The target is excinuclease ABC subunit B from Paracoccaceae, possibly a single domain of it.

Target sequence: MRALVALAFVTAGFGPTTDAHAWEFSTEPICTVTDAGSQTALKLTYDGTIYTLHLTHPDGWASADIFAIRFAPNGPFIQTTRHQINGTTLSVADTGFGNVLTGLQINQTAQAMLGETIRDITLEGAFKPVEKFKSCKPHVALS

Starting minibinder: SRLREKLRSPVVQQLLEIMRDHLILGLSEEDLLRVIEKLPDEMFEEALRQVVELAQEEAGISAEEATSAFRALRAILRAQ

The two are predicted to dock like this:
């Protein structure tokens, strides 16, 4: 008797990608901002001590020593060597994210760069959810 | 070492503080120095431009002094 393997096709993907970048704020399970409106999905978390940025793209990330984010047009240009890659997700964690959060609020685009990999993120709609995220903590360092 | 001597410069320390505050995420001073050493030239020039602008605004350091000090620091890091 041969076992039939029923292969259920799950077309894995984000839900319908629409015109709007769907920046959303939530507090479940921790302070969180998400944007899943572009090919590069962005997630910010804050657990009361550690901020984490997560960037997920279905094609993943190259391996390189320096991860950088260019915020345009107003900057800053931010660099780190503390990024980690797990599957298709790049993450960076720190106790202070003031430059990242300001960058998200005052710019039109972010370009995430790792080696030859460059991923664009449109920031339209980010201001208000990021503002709520900053206020989610009892003591936010602003500098 | 030449690096330790350079790091004692008040101008260099001001430039590093500016870079850490504005252009860096999650890094100690040692990790910051690795970024300055390892950045590809095009990215270094962009970071340098931003550090110099901020140094003029926040610390009153001339563009020539900030540029020269930062380039010299990188040269020392890349030679070690």
């Amino acid at each position: 008797m041969r076992a039939l393997v029923a292969l259920a096709f799950v077309t894995a993907g984000f839900g319908p990608t629409t015109d709007a970048h769907a920046w959303e704020f939530s507090t479940e399970p921790i302070c969180t901002v998400t944007d899943a409106g572009s090919q590069t999905a962005l997630k910010l978390t804050y657990d009361g001590t550690i901020y984490t940025l997560h960037l997920t793209h279905p094609d993943g990330w190259a391996s390189a020593d320096i991860f950088a984010i260019r915020f345009a047009p107003n900057g800053p240009f931010i660099q780190t060597t503390r990024h980690q890659i797990n599957g298709t997700t790049l993450s960076v964690a720190d106790t202070g994210f003031g430059n990242v959060l300001t960058g998200l609020q005052i710019n039109q685009t972010a370009q995430a760069m790792l080696g030859e990999t460059i991923r664009d993120i449109t920031l339209e709609g980010a201001f208000k959810p990021v503002e709520k995220f900053k206020s989610c903590k009892p003591h936010v360092a602003l500098s | 070492s030449r690096l330790r001597e350079k790091l004692r410069s008040p101008v260099v320390q001001q430039l590093l503080e500016i870079m850490r505050d504005h252009l860096i995420l999650g890094l100690s001073e040692e990790d910051l120095l690795r970024v300055i050493e390892k950045l590809p030239d095009e990215m270094f020039e962009e970071a340098l431009r931003q550090v110099v602008e901020l140094a003029q605004e926040e610390a009153g350091i001339s563009a020539e002094e900030a540029t020269s000090a930062f380039r010299a620091l990188r040269a020392i890091l890349r030679a070690q």

All structures and effects on binding described here are computed, not measured.

## Candidate 1: Leu39Tyr

Binder Leu39, in the loop between helices 3 and 4, rests against the target's Ile66 and Gln79. With tyrosine there, predicted binding is sharply reduced, and the model can no longer place the binder with confidence. The longer, rigid ring may not fit the space leucine fills. The starting design remains the current lead.

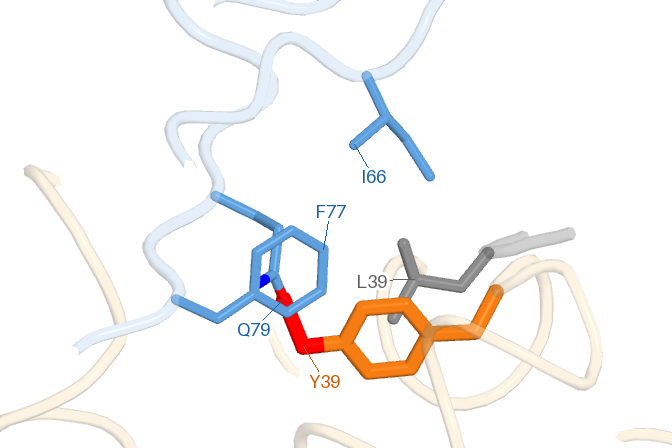
Leu39Tyr beside target Ile66, Phe77 and Gln79, with the old side chain in gray, the new one in orange and target residues in blue. Each close-up shows one of several predicted models, with close polar atoms joined by dashes; the description keeps to bonds found in a majority of the models.

## Candidate 2: Leu23Phe

Leu23, in binder helix 2, lies against target Phe77 and forms a backbone-to-backbone hydrogen bond with target Gln79. The mutation is predicted to be strongly deleterious and is dropped. No reliable pose emerges, so the cause is uncertain, but a bulky ring could crowd the target strand where the two backbones meet.

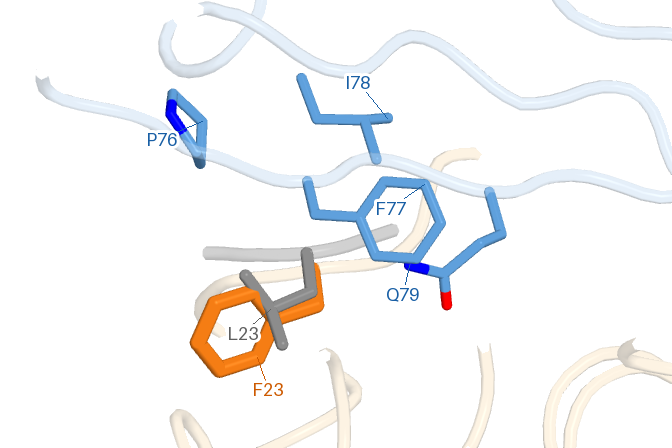
Leu23Phe with target Pro76, Phe77, Ile78 and Gln79.

## Candidate 3: Glu46Ser

From binder helix 4, Glu46 makes a salt bridge with target Arg70 and packs against both that residue and Phe77. Serine greatly reduces predicted binding, and the lead keeps its glutamate. The binder's placement becomes too uncertain to read contacts from. Serine is short, polar and a poor helix former, so it may cover the target's Phe77 badly or unsettle the helix.

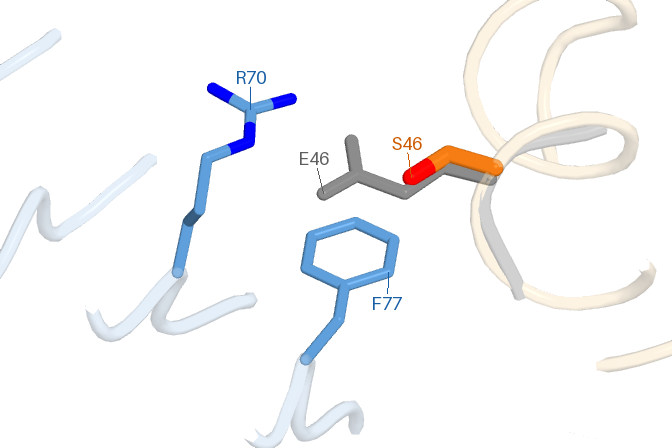
Glu46Ser near target Arg70 and Phe77, with the variant overlaid on the earlier design's pose.

## Candidate 4: Ile24Glu

Ile24 sits in the binder loop after helix 2, touching target Gln79 and hydrogen bonding through its backbone to target Asn99. Glutamate is predicted to be beneficial, and this candidate becomes the current lead.

Glu24 keeps the bond to Asn99 but gives up the packing on Gln79. Binder Gly26 gains a backbone hydrogen bond to target Arg82, while binder Leu23 loses contact with target Phe77 and binder Asp31 loses its salt bridge with Arg82. This mixed exchange does not clearly explain the gain, though a polar, unbranched side chain may let the loop settle more comfortably.

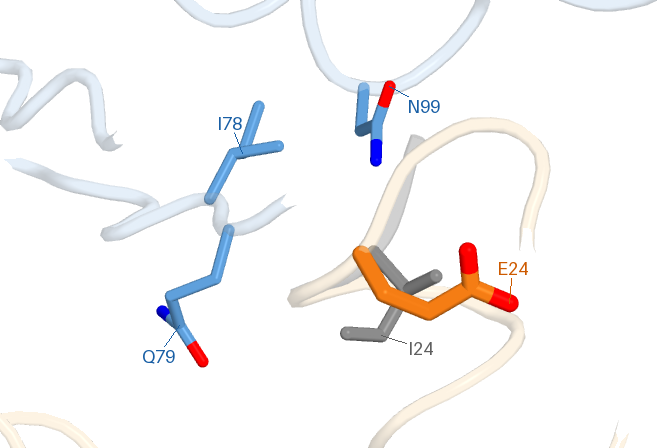
Ile24Glu with target Ile78, Gln79 and Asn99.

## Candidate 5: Asp31Glu

In the current lead, Asp31 of binder helix 3 only grazes target Thr81. Predicted binding is improved by the change to glutamate, which joins Glu24 in the lead. Glu31 forms a salt bridge with target Arg82, restoring the pairing lost in the previous step. The charge is the same, so the likely advantage is reach: an extra methylene brings the carboxylate to the arginine.

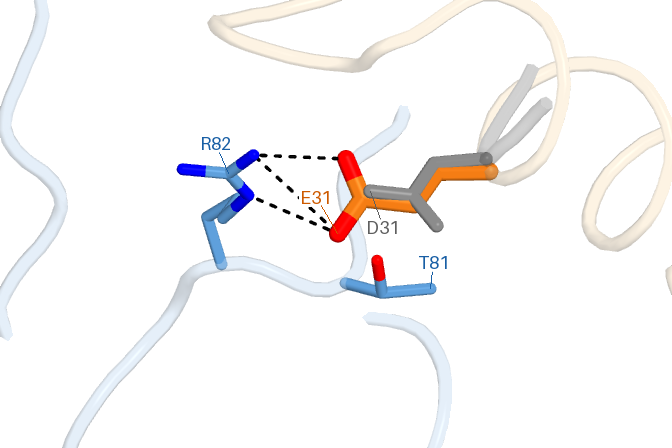
Asp31Glu next to target Thr81 and Arg82.

## Candidate 6: Met19Tyr

Met19, in binder helix 2, makes only marginal contact with target Gln79. Tyrosine is predicted to be beneficial and is carried forward.

Tyr19 hydrogen bonds to Gln79, and the neighbouring binder residues shift. Leu23 now packs against target Ile78, which Leu25 leaves, and loses its backbone bond to Gln79. Binder Glu24 gains contact with target Gly98 and trades its own backbone bond to Asn99 for a bond to that residue's backbone. Tyrosine's long reach and polar tip probably suit the glutamine amide, although the rearrangement may also contribute.

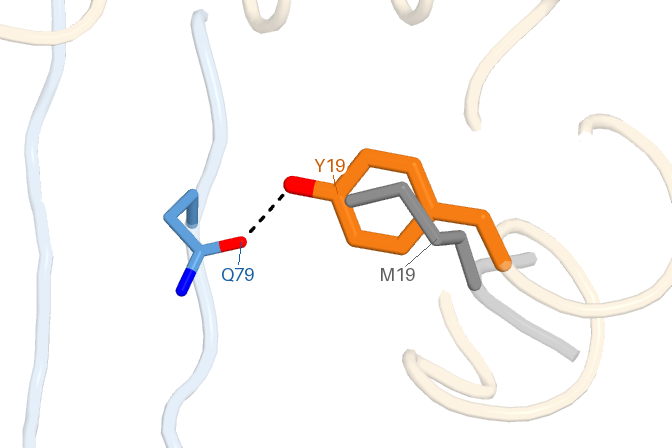
Met19Tyr and target Gln79.

## Candidate 7: Lys38Arg

Lys38, in binder helix 3, leans on target Asp65 and Ile66. Arginine leaves predicted binding essentially unchanged, so lysine stays. Arg38 keeps both contacts and adds a salt bridge with Asp65. An ion pair at the rim of an interface competes with water, which may be why this one brings no clear gain.

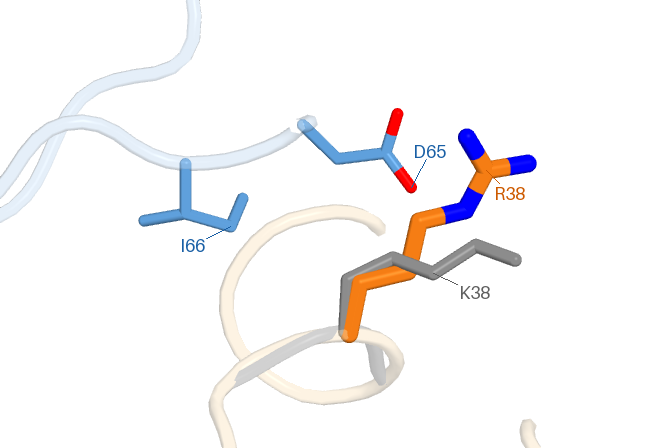
Lys38Arg beside target Asp65 and Ile66.

## Candidate 8: Glu24Pro

Binder Glu24 now forms backbone-to-backbone hydrogen bonds with target Phe97 and Gly98, packs against Gly98 and Asn99, and bonds to the Asn99 backbone. Proline is predicted to be highly deleterious and is not kept.

Pro24 has only a backbone bond to Asn99. Elsewhere, binder Tyr19 gains packing on target Gln79, and binder Leu23 and Leu25 bond to its backbone. Binder Leu23, Val35 and Lys38 lose their contacts with target Ile78, Thr80 and Asp65, respectively. Proline lacks an amide hydrogen and restricts the backbone, which probably breaks up the loop's bonding pattern and shifts the pose.

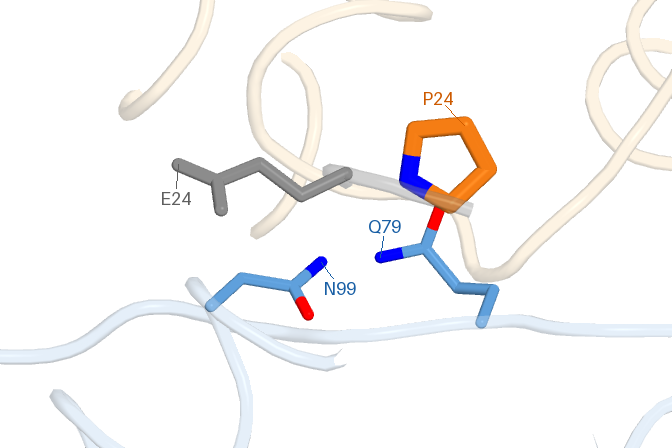
Glu24Pro with target Gln79 and Asn99, the old binder being overlaid on the new pose.

## Candidate 9: Met43Ile

Met43, in binder helix 4, sits against target Phe77 and Met113. Predicted binding falls steeply with isoleucine, and the current lead stands. Ile43 touches the same two residues, but the distant binder Glu24 loses its packing on target Gly98 and its bond to the Asn99 backbone. The local contacts do not account for so large a drop. A stiff, β-branched side chain may seat the binder differently from flexible methionine.

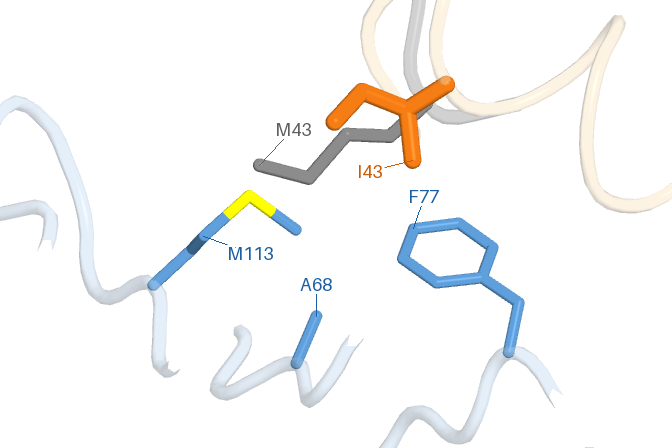
Met43Ile among target Ala68, Phe77 and Met113.

## Candidate 10: Leu25Pro

Leu25, in the binder loop after helix 2, packs against target Asp94 and Phe97. This mutation is predicted to be severely deleterious, and leucine is retained. The model finds no dependable arrangement of the complex. Proline probably both removes useful packing and distorts a loop whose flanking residues bond to the target through their backbones.

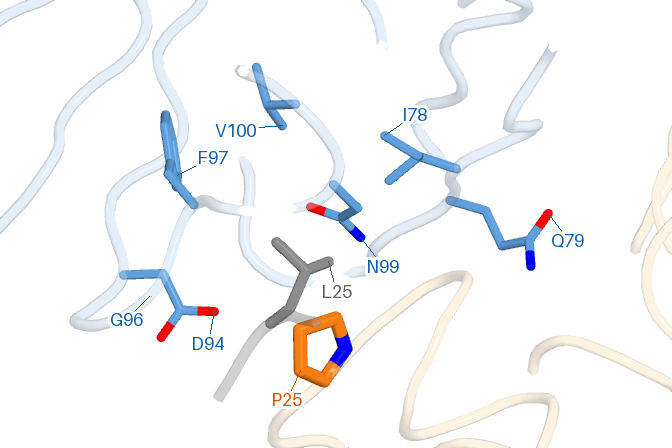
Leu25Pro with target Ile78, Gln79, Asp94, Gly96, Phe97, Asn99 and Val100.

## Candidate 11: Glu46Gln

In the current lead, binder Glu46 still pairs with target Arg70 and packs against it and Phe77. Glutamine is predicted to be neutral and is not adopted. Gln46 replaces the salt bridge with a hydrogen bond to Arg70 and stays against Phe77. The negative charge therefore appears dispensable in this design.

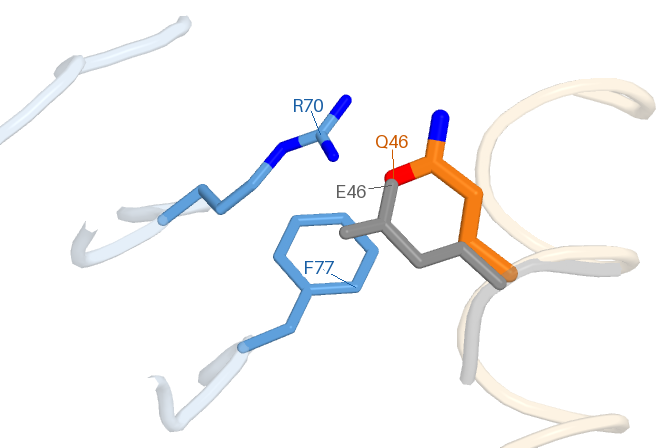
Glu46Gln facing target Arg70 and Phe77.

## Candidate 12: Gly26Arg

The backbone of binder loop residue Gly26 hydrogen bonds to target Arg82 and Asp94. With arginine, predicted binding is much reduced, so glycine stays. Arg26 holds the backbone bond to Arg82 but loses the one to Asp94, and forms no salt bridge with that aspartate. The loop may need a conformation that glycine adopts most easily, and a positive charge near the target's Arg82 could add to the cost.

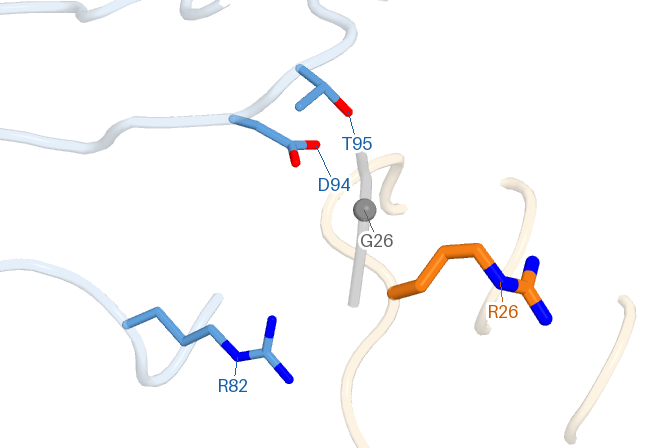
Gly26Arg near target Arg82, Asp94 and Thr95.

## Candidate 13: Leu25Phe

Here binder Leu25, which contacts target Asp94 and Phe97, is exchanged for a larger hydrophobic residue. The predicted effect is strongly deleterious, and the lead is unaltered.

Phe25 reaches target Ile78, Thr80, Val92 and Phe97, and makes a backbone hydrogen bond to Asp94. However, binder Val35 loses its packing on target Ile66, Gln79 and Thr80. The ring seems to win its local contacts by prying helix 3 away from the target.

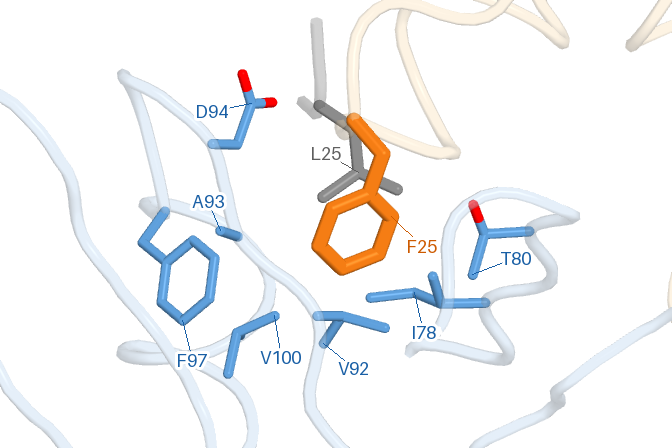
Leu25Phe with target Ile78, Thr80, Val92, Ala93, Asp94, Phe97 and Val100.

## Candidate 14: Lys38Ala

This mutation trims binder Lys38, which lies on target Asp65 and Ile66, to a methyl group. Predicted binding is about the same, and the lead keeps lysine. Ala38 still touches Ile66 but no longer reaches Asp65. Together with the arginine result, this suggests that engaging the target's Asp65 matters little.

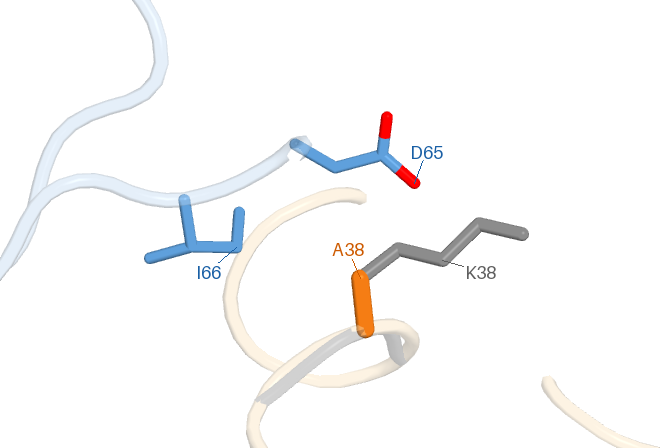
Lys38Ala beside target Asp65 and Ile66.

## Candidate 15: Leu23Met

In the current lead, Leu23 of binder helix 2 packs against target Ile78. Methionine is predicted to be deleterious and is passed over. Met23 touches both Ile78 and Gln79 of the target, and binder Leu25 regains contact with Ile78, so lost contacts do not explain the decline. Since phenylalanine also fares poorly here in the starting design, leucine's compact shape may be what fits best.

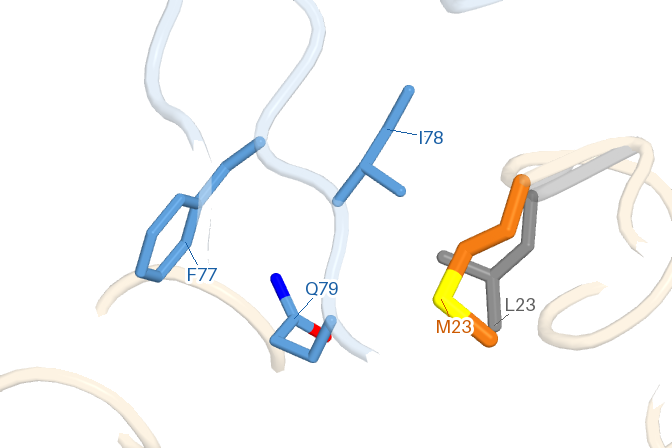
Leu23Met with target Phe77, Ile78 and Gln79.

## Candidate 16: Glu46Ala

Binder Glu46, with its salt bridge to target Arg70 and its contact with Phe77, is shortened to alanine. The mutation is predicted to be neutral, leaving the current lead in place. Ala46 retains only the contact with Phe77, so the Arg70 interaction appears optional.

A lost salt bridge is thus a doubtful explanation for the large predicted drop with serine. Alanine is less polar and a better helix former, but serine is tested only in the starting design, which may simply be less tolerant.

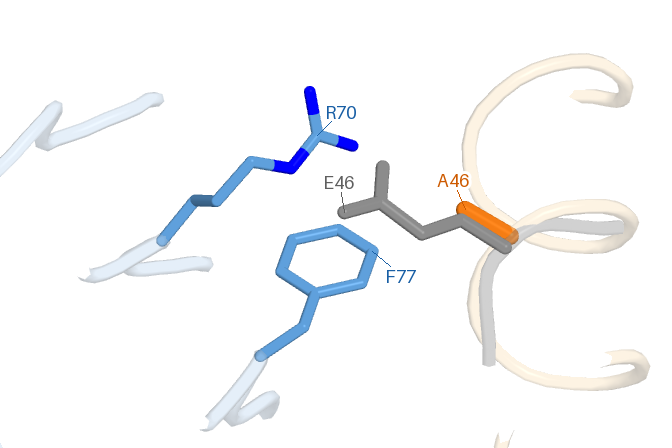
Glu46Ala near target Arg70 and Phe77.

## The best design and what the target favors

The best design carries Met19Tyr + Ile24Glu + Asp31Glu. Its predicted binding is greatly improved over the start, and its interface is modelled with confidence.

Final minibinder: SRLREKLRSPVVQQLLEIYRDHLELGLSEEELLRVIEKLPDEMFEEALRQVVELAQEEAGISAEEATSAFRALRAILRAQ

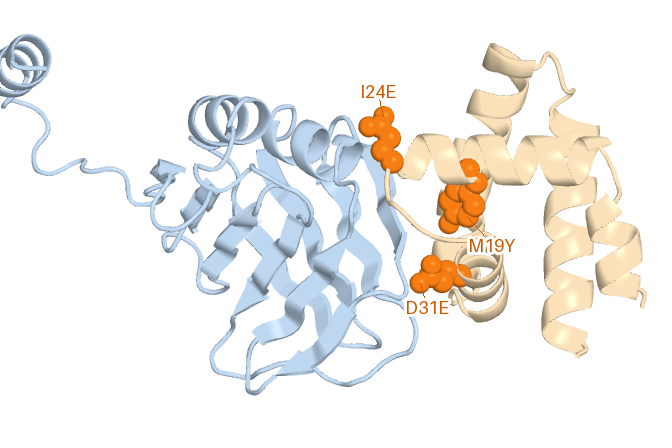
The final complex, with the target in pale blue, the binder in pale orange and side chains that differ from the start as orange spheres.

The predictions favor a binder loop at positions 24 to 26 that hydrogen bonds through its backbone to target Arg82, Asp94, Phe97 and Gly98. Glutamate at 24, leucine at 25 and glycine at 26 are the best residues tried. Proline at 24 or 25, phenylalanine at 25 and arginine at 26 are all strongly disfavored.

Around the target strand from Phe77 to Thr80, the predictions favor flexible or moderately sized aliphatic side chains: binder Leu23 on Ile78, Leu39 on Ile66 and Gln79, and Met43 on Phe77 and Met113. Binder Val35 also packs here, though it is never mutated. Aromatic rings at 23 or 39, methionine at 23 and isoleucine at 43 are best avoided, and additional contacts do not by themselves signal a better fit.

Predicted gains also come from polar side chains long enough to reach a partner: binder Tyr19 for target Gln79, and binder Glu31 for target Arg82. By contrast, salt bridges to target Asp65 and Arg70 appear to add little. Binder position 38 accepts lysine, arginine or alanine, and position 46 accepts glutamate, glutamine or alanine, with serine the one to treat with caution.